Engineer: A glutamate in one of the target's helices lies against a cluster of nanobody aromatic rings. The target is a DUF771 domain-containing protein from Limosilactobacillus fermentum, and both chains are numbered sequentially, without antibody numbering.

Target sequence: MMNKHKKHGGNEVLIELSESDYRRIAAELQPYLGQQPGVGWLRLADARPGLFANKSPTWIRTFIFDEFPEINIESGSEEAWVMNAHGKGKATQVYVPRARKWLDDHFDEIDWDAKL

Starting nanobody: EVQLVESGGGLVQAGGSLRLSCAASGFTSDNPTYYWYRQAPGKEREWVAAIYRNGSEVYADSVKGRFTISRDNSKNTVYLQMNSLKPEDTAVYYCNVRERRPGQPLQSYWGQGTQVTVSS

Here is the predicted structure of the unmutated complex.
């Protein structure tokens, strides 16, 4: 896949990158590295329609992320599917295959009518 | 009125075992979800384990393989079997019970906690 300024994603062909450029590129790839290629983490904003019935990010954090600590990656649970649940300078992301299964299995345990 | 009473805490040597109980009463649901949390001095409360309505269990990585959550629905009681205890397991342990009925807000109830102290 060609970027608008590069021939291939991550290819070092004819353009010399500075160390700061390389670090920036690596940081942008970090959420996807170490995961199965082509199997997706989504940012929370992109996950809202398909997983969370378009609830606001604040709603999702309050009534899902805060209520089910086992889903956060830092818990160490194999059922975890949320990274950076509160953002705090890093993008909140969800691992879609696990999130979809978990949300289907626990639909009755979420108060979808809760109000902020 | 919903009430939760934890028991079974105490002082134990490293490598030992304890079994915590949380007796729940006053629920209208016959199949709630149970959680165990703990809080060490000067630290935030942290999740330890949960047992879902369908009976599946989930554990924090720090306790997986050493702790086992279980339930006895006839007694409305959840248990935490803690084996191979370490000094870092020292904390007040809290049970948390959640129930939801269709058309009503989710309810969440906490016990007062039971102290577990693991000496080295």
């Amino acid at each position: 896949m060609m970027n608008k300024h590069k021939k291939h994603g991550g290819n070092e062909v004819l353009i010399e990158l500075s160390e700061s450029d390389y670090r920036r590129i690596a940081a942008e790839l970090q959420p996807y590295l170490g995961q199965q290629p082509g199997v997706g983490w989504l940012r929370l904003a992109d996950a809202r329609p398909g997983l969370f019935a378009n609830k606001s990010p604040t709603w999702i954090r309050t009534f899902i992320f805060d209520e089910f600590p086992e889903i956060n990656i830092e818990s160490g649970s194999e059922e975890a599917w949320v990274m950076n649940a509160h953002g705090k300078g890093k993008a909140t992301q969800v691992y879609v295959p696990r999130a979809r299964k978990w949300l289907d299995d626990h639909f009755d345990e979420i108060d979808w009518d809760a109000k902020l | 009125e919903v009430q939760l009473v934890e028991s079974g805490g105490g002082l134990v040597q490293a490598g030992g075992s304890l079994r915590l109980s949380c007796a729940a009463s006053g629920f209208t649901s016959d199949n709630p979800t149970y959680y165990w949390y703990r809080q060490a001095p000067g630290k935030e409360r942290e999740w330890v384990a949960a047992i879902y309505r369908n009976g599946s269990e989930v554990y924090a990585d720090s306790v997986k393989g050493r702790f086992t959550i279980s339930r006895d629905n006839s007694k409305n009681t959840v248990y935490l079997q803690m084996n191979s205890l370490k000094p870092e397991d020292t904390a007040v342990y809290y049970c948390n019970v959640r129930e939801r009925r269709p058309g009503q807000p989710l309810q969440s109830y906490w016990g007062q906690g039971t102290q577990v102290t693991v000496s080295s």

Analyst: That glutamate is target E70, hydrogen bonded to binder Y35 and Y52 in a largely acidic site. Every structure and outcome here is a computed prediction, not a laboratory measurement.

Engineer: What does P to S at position 32, in the binder's CDR1, do?

Analyst: It is predicted to be advantageous, so this variant becomes the parent. Neither residue keeps contact with the target, leaving the gain unexplained by direct interactions.

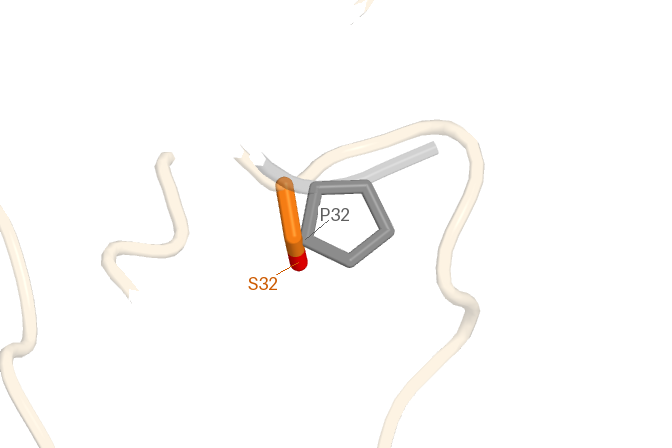
P to S at position 32, with no target residue near enough to draw; close-ups show old side chains gray, new ones orange and target residues blue. Only one of the repeated predictions is pictured each time, with dashes for its possible hydrogen bonds; the text goes by what most predictions agree on, which may be fewer bonds.

Engineer: And V to L at position 58, in CDR2?

Analyst: Predicted affinity decreases sharply. Valine rests against target E70 and E79, whereas leucine leaves no reliable binding pose. The longer side chain may not fit that space.

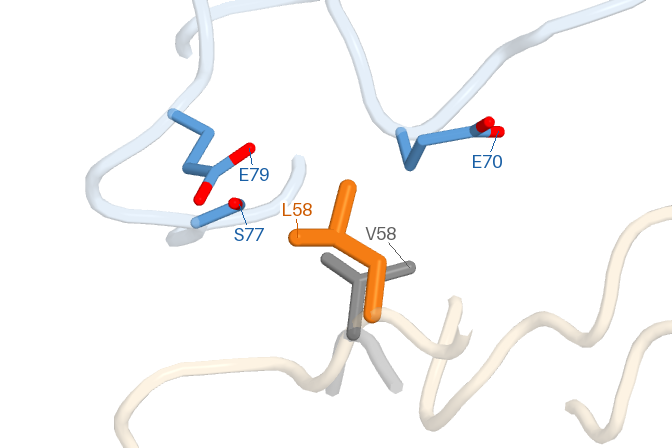
V to L at position 58, beside target E70, S77 and E79.

Engineer: How about Y to F at position 52, also in CDR2?

Analyst: That is predicted to be strongly deleterious. The tyrosine lies against target E70 and H106 and hydrogen bonds to E70. Phenylalanine lacks only the hydroxyl, yet the pose becomes uncertain, which suggests that the bond matters.

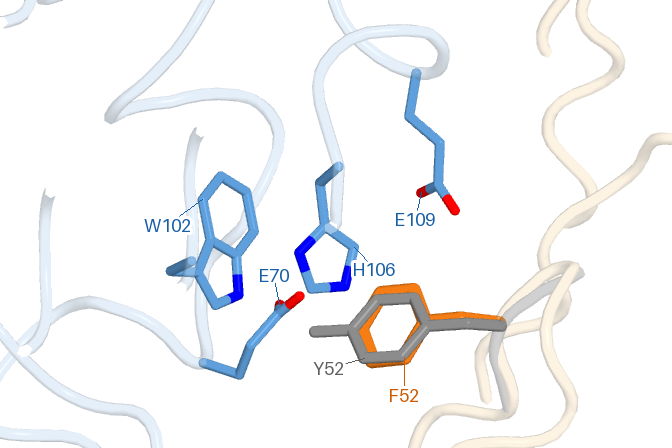
Y to F at position 52, overlaid on the parent's pose near target E70, W102 and H106.

Engineer: Suppose Y to F at position 52 comes with Y to W at position 59.

Analyst: The pair is expected to hurt badly. Binder Y59, in CDR2, only grazes target S77. Losing the hydroxyl at 52 could explain the unsettled complex by itself, so we learn little about tryptophan.

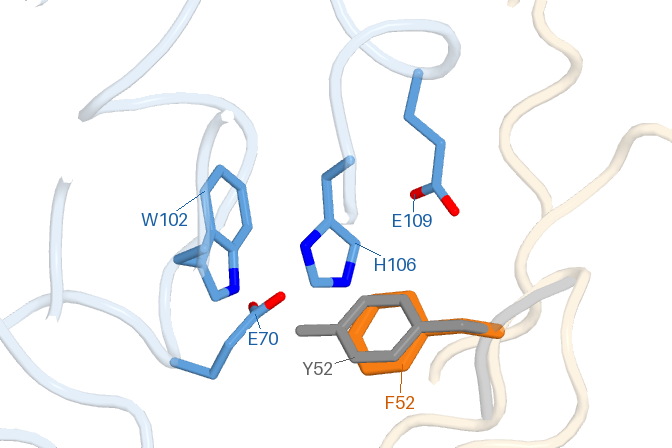
Y to F at position 52 in the paired variant, overlaid on the parent's pose near target E70 and H106.

Engineer: What about T to H at position 33, Y to F at position 52 and P to N at position 105?

Analyst: Together they are predicted to impair binding severely, and no clear pose emerges. In the parent, CDR1's T33 hydrogen bonds to target E109, and CDR3's P105 brushes target D111. With phenylalanine again at 52, neither other mutation can be judged.

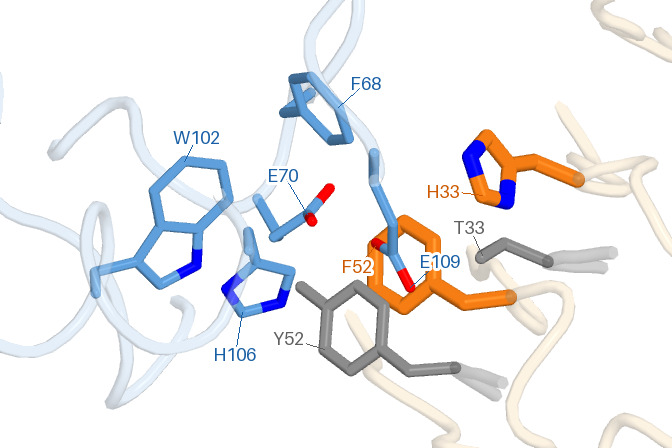
Y to F at position 52 and T to H at position 33, near target E70, H106 and E109.

Engineer: Take Y to W at position 35, Y to H at position 52 and R to E at position 98.

Analyst: Predicted affinity falls steeply, without a dependable pose. Both tyrosines that bond to target E70 are replaced, as is CDR3's R98, which bonds to the backbone of target E67. Glutamate cannot donate that hydrogen bond and may be repelled by the acidic surface, though the effects are inseparable.

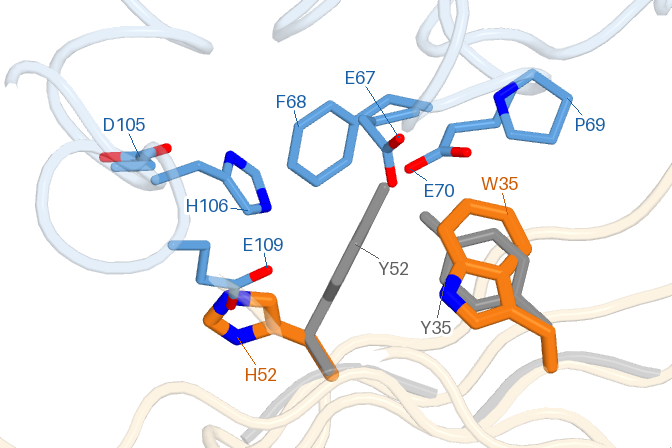
Y to H at position 52 and Y to W at position 35, overlaid on the parent's pose around target P69 and E70.

Engineer: Now Y to F at position 59, R to I at position 98 and L to I at position 106?

Analyst: This variant is predicted to be very damaging. Binder Y59 and CDR3's L106 touch the target only lightly. My suspect for the uncertain pose is the loss of R98's bond to target E67, which isoleucine's side chain cannot make.

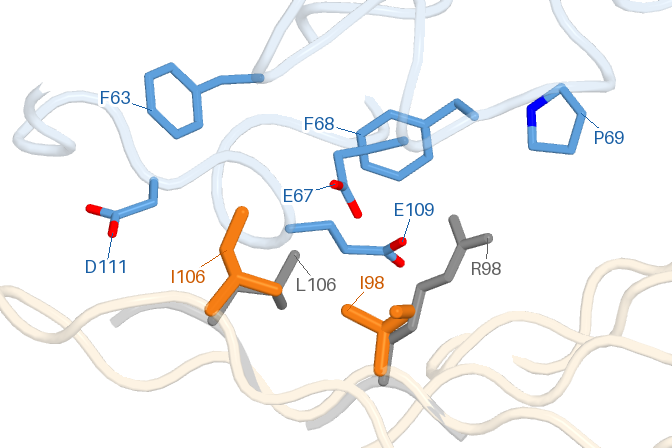
L to I at position 106 and R to I at position 98, overlaid on the parent's pose near target E67, E109 and D111.

Engineer: And Y to D at position 35, V to T at position 58 and R to L at position 98?

Analyst: They are expected to hurt greatly, leaving no convincing complex. Aspartate swaps CDR1's ring against target P69 and E70 for a negative charge, threonine makes the contact with target E79 more polar, and leucine forfeits the bond to target E67. Any could contribute.

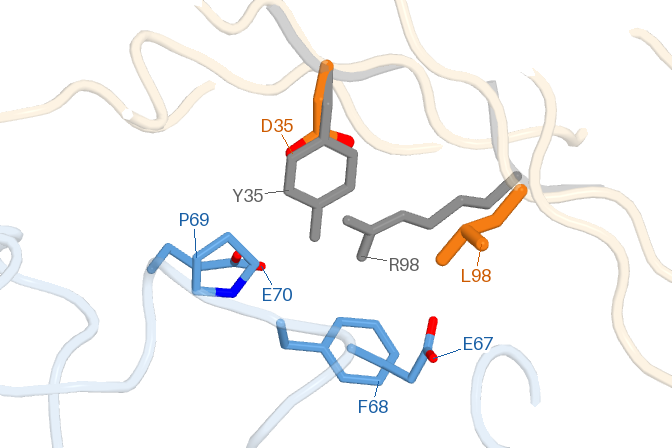
Y to D at position 35 and R to L at position 98, overlaid on the parent's pose near target E67, P69 and E70.

Engineer: What follows from Y to I at position 35, Y to H at position 59 and L to R at position 106?

Analyst: A large decrease in predicted affinity. Binder L106 skims target E67, E109 and D111, so arginine might seem suitable, but the pose is unresolved. Isoleucine's inability to hydrogen bond to target E70 could mask any benefit.

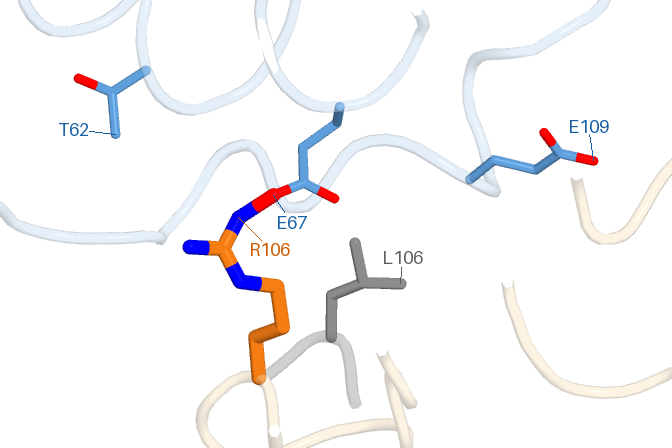
L to R at position 106, near target T62, E67 and E109.

Engineer: Consider Y to N at position 35, Y to E at position 52 and R to K at position 53.

Analyst: The combination is predicted to be highly deleterious, with no trustworthy pose. CDR2's R53 forms a salt bridge with target D108 in the parent, and lysine at least keeps the charge. Removing both rings and putting an acid beside target E70 seems the likelier problem.

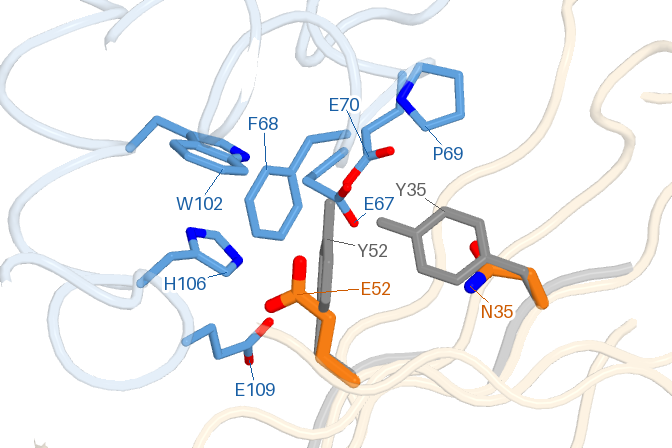
Y to E at position 52 and Y to N at position 35, overlaid on the parent's pose near target P69, E70 and H106.

Engineer: How do Y to F at position 35 and R to A at position 100 fare?

Analyst: They are predicted to impair binding heavily. Phenylalanine drops the hydroxyl that bonds to target E70. Alanine removes CDR3's R100, which in this parent bonds to the backbone of target D108 and I110. Either loss might unsettle the pose.

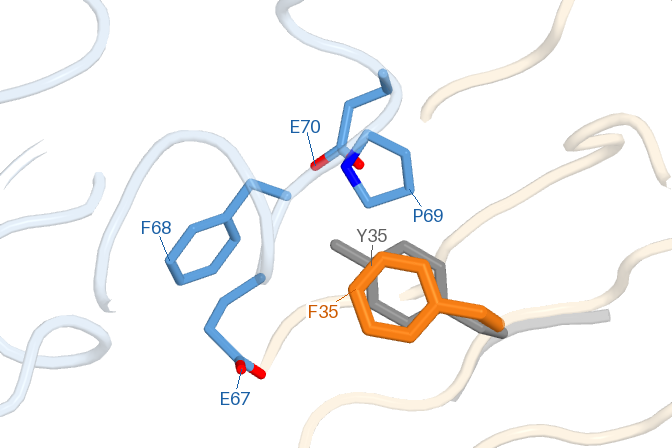
Y to F at position 35, beside target P69 and E70.

Engineer: What of S to T at position 56 with R to Q at position 100?

Analyst: This pair is predicted to improve binding and becomes the parent. CDR2's T56 just reaches target E79, where serine has no steady contact. Q100 rests on target D108 in place of arginine's backbone bonds. Binder Y52 gains packing with target E79, and binder L106 with target E109, while binder K64 loses its salt bridge to target E78. Closer packing may compensate, but neither mutation alone can be credited.

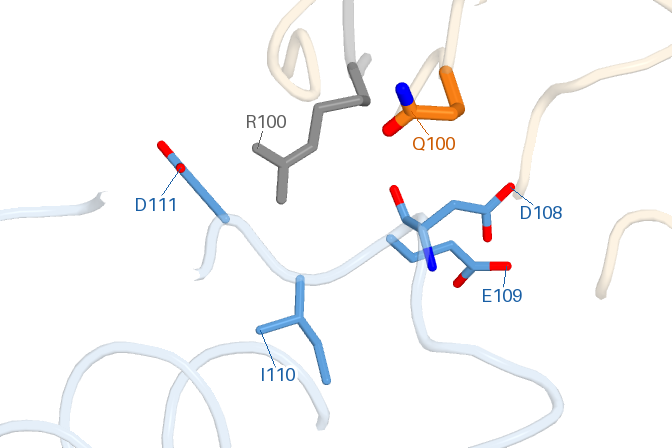
R to Q at position 100, near target D108, E109, I110 and D111.

Engineer: Then R to Y at position 98 with L to F at position 106?

Analyst: Predicted affinity drops a long way, and the pose is uncertain. Rings replace the arginine bonded to target E67 and the leucine against target E109. Lost charge or added bulk could be responsible.

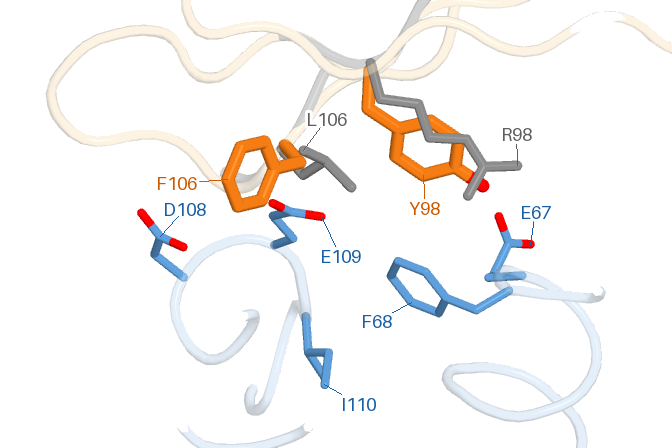
R to Y at position 98 and L to F at position 106, overlaid on the parent's pose near target E67 and E109.

Engineer: And Y to I at position 52, R to V at position 98 and L to F at position 106?

Analyst: These are predicted to be severely damaging, with no settled pose. Binder Y52 now hydrogen bonds to target W102 as well as E70. Isoleucine can do neither, and valine gives up the bond to target E67, so phenylalanine's share is unknown.

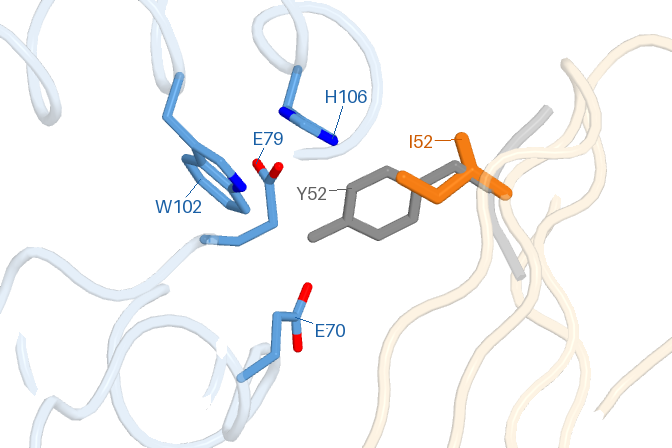
Y to I at position 52, overlaid on the parent's pose among target E70, E79, W102 and H106.

Engineer: What about D to S at position 30, T to S at position 33 and Q to R at position 100?

Analyst: The set is predicted to be beneficial and is carried forward. Neither CDR1 serine holds a target contact, so T33's faint touch on target E109 disappears. The restored arginine keeps glutamine's packing on target D108 and adds a salt bridge. That bridge and the removal of an acid plausibly suit this negative surface, though neither is isolated.

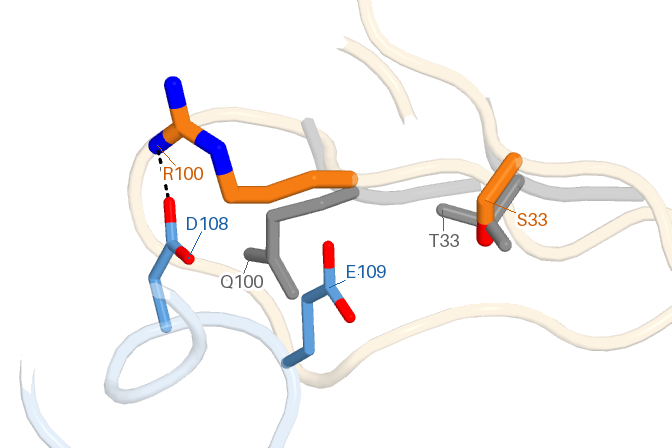
Q to R at position 100 and T to S at position 33, near target D108 and E109.

Engineer: What does Y to N at position 35 do by itself?

Analyst: It is expected to hurt considerably. Tyrosine both presses against target E70 and hydrogen bonds to it, while asparagine yields no reliable pose. It is polar but probably too short to do the same job.

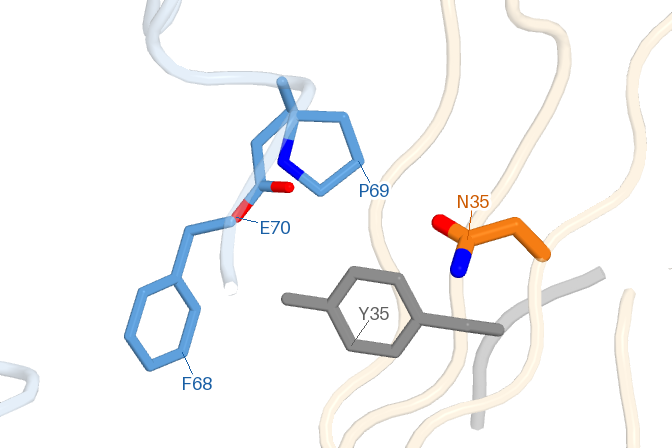
Y to N at position 35, beside target F68, P69 and E70.

Engineer: Which design is best overall?

Analyst: The one with serines at 30, 32 and 33, threonine at 56 and arginine back at 100. Its predicted binding is far better than the starting nanobody's, and its modelled interface is confident.

Final nanobody: EVQLVESGGGLVQAGGSLRLSCAASGFTSSNSSYYWYRQAPGKEREWVAAIYRNGTEVYADSVKGRFTISRDNSKNTVYLQMNSLKPEDTAVYYCNVRERRPGQPLQSYWGQGTQVTVSS

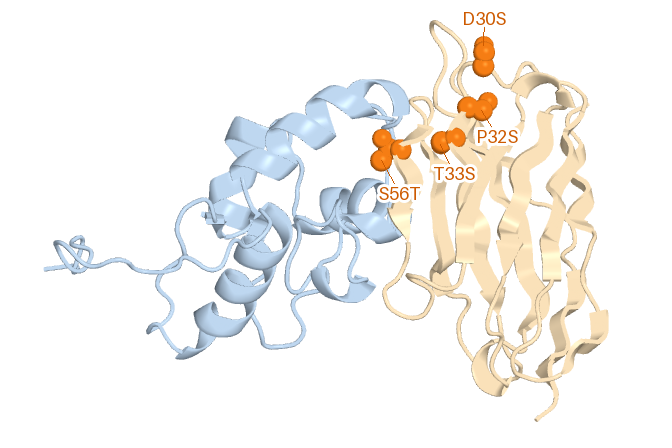
The final complex, with the target pale blue, the binder pale orange and side chains that differ from the start as orange spheres.

Engineer: So what does this target want from a binder?

Analyst: The predictions favor tyrosines at binder positions 35 and 52, offering rings and hydroxyls to target E70, with a compact valine at 58. Framework Y37 and W47 cover target P69, though neither is varied here.

Around that core, they favor arginines at 53 and 100 facing target D108 and E109, arginine at 98 reaching the backbone of target E67, and leucine at 106 against target E109. That evidence is softer, since these positions change only in combinations, and glutamine can also serve at 100.

The modelled gains come with changes at the edges, including small polar residues in CDR1. The predictions argue against removing the hydroxyl at 52, shortening 35, lengthening 58 and, less directly, placing acids against this acidic site.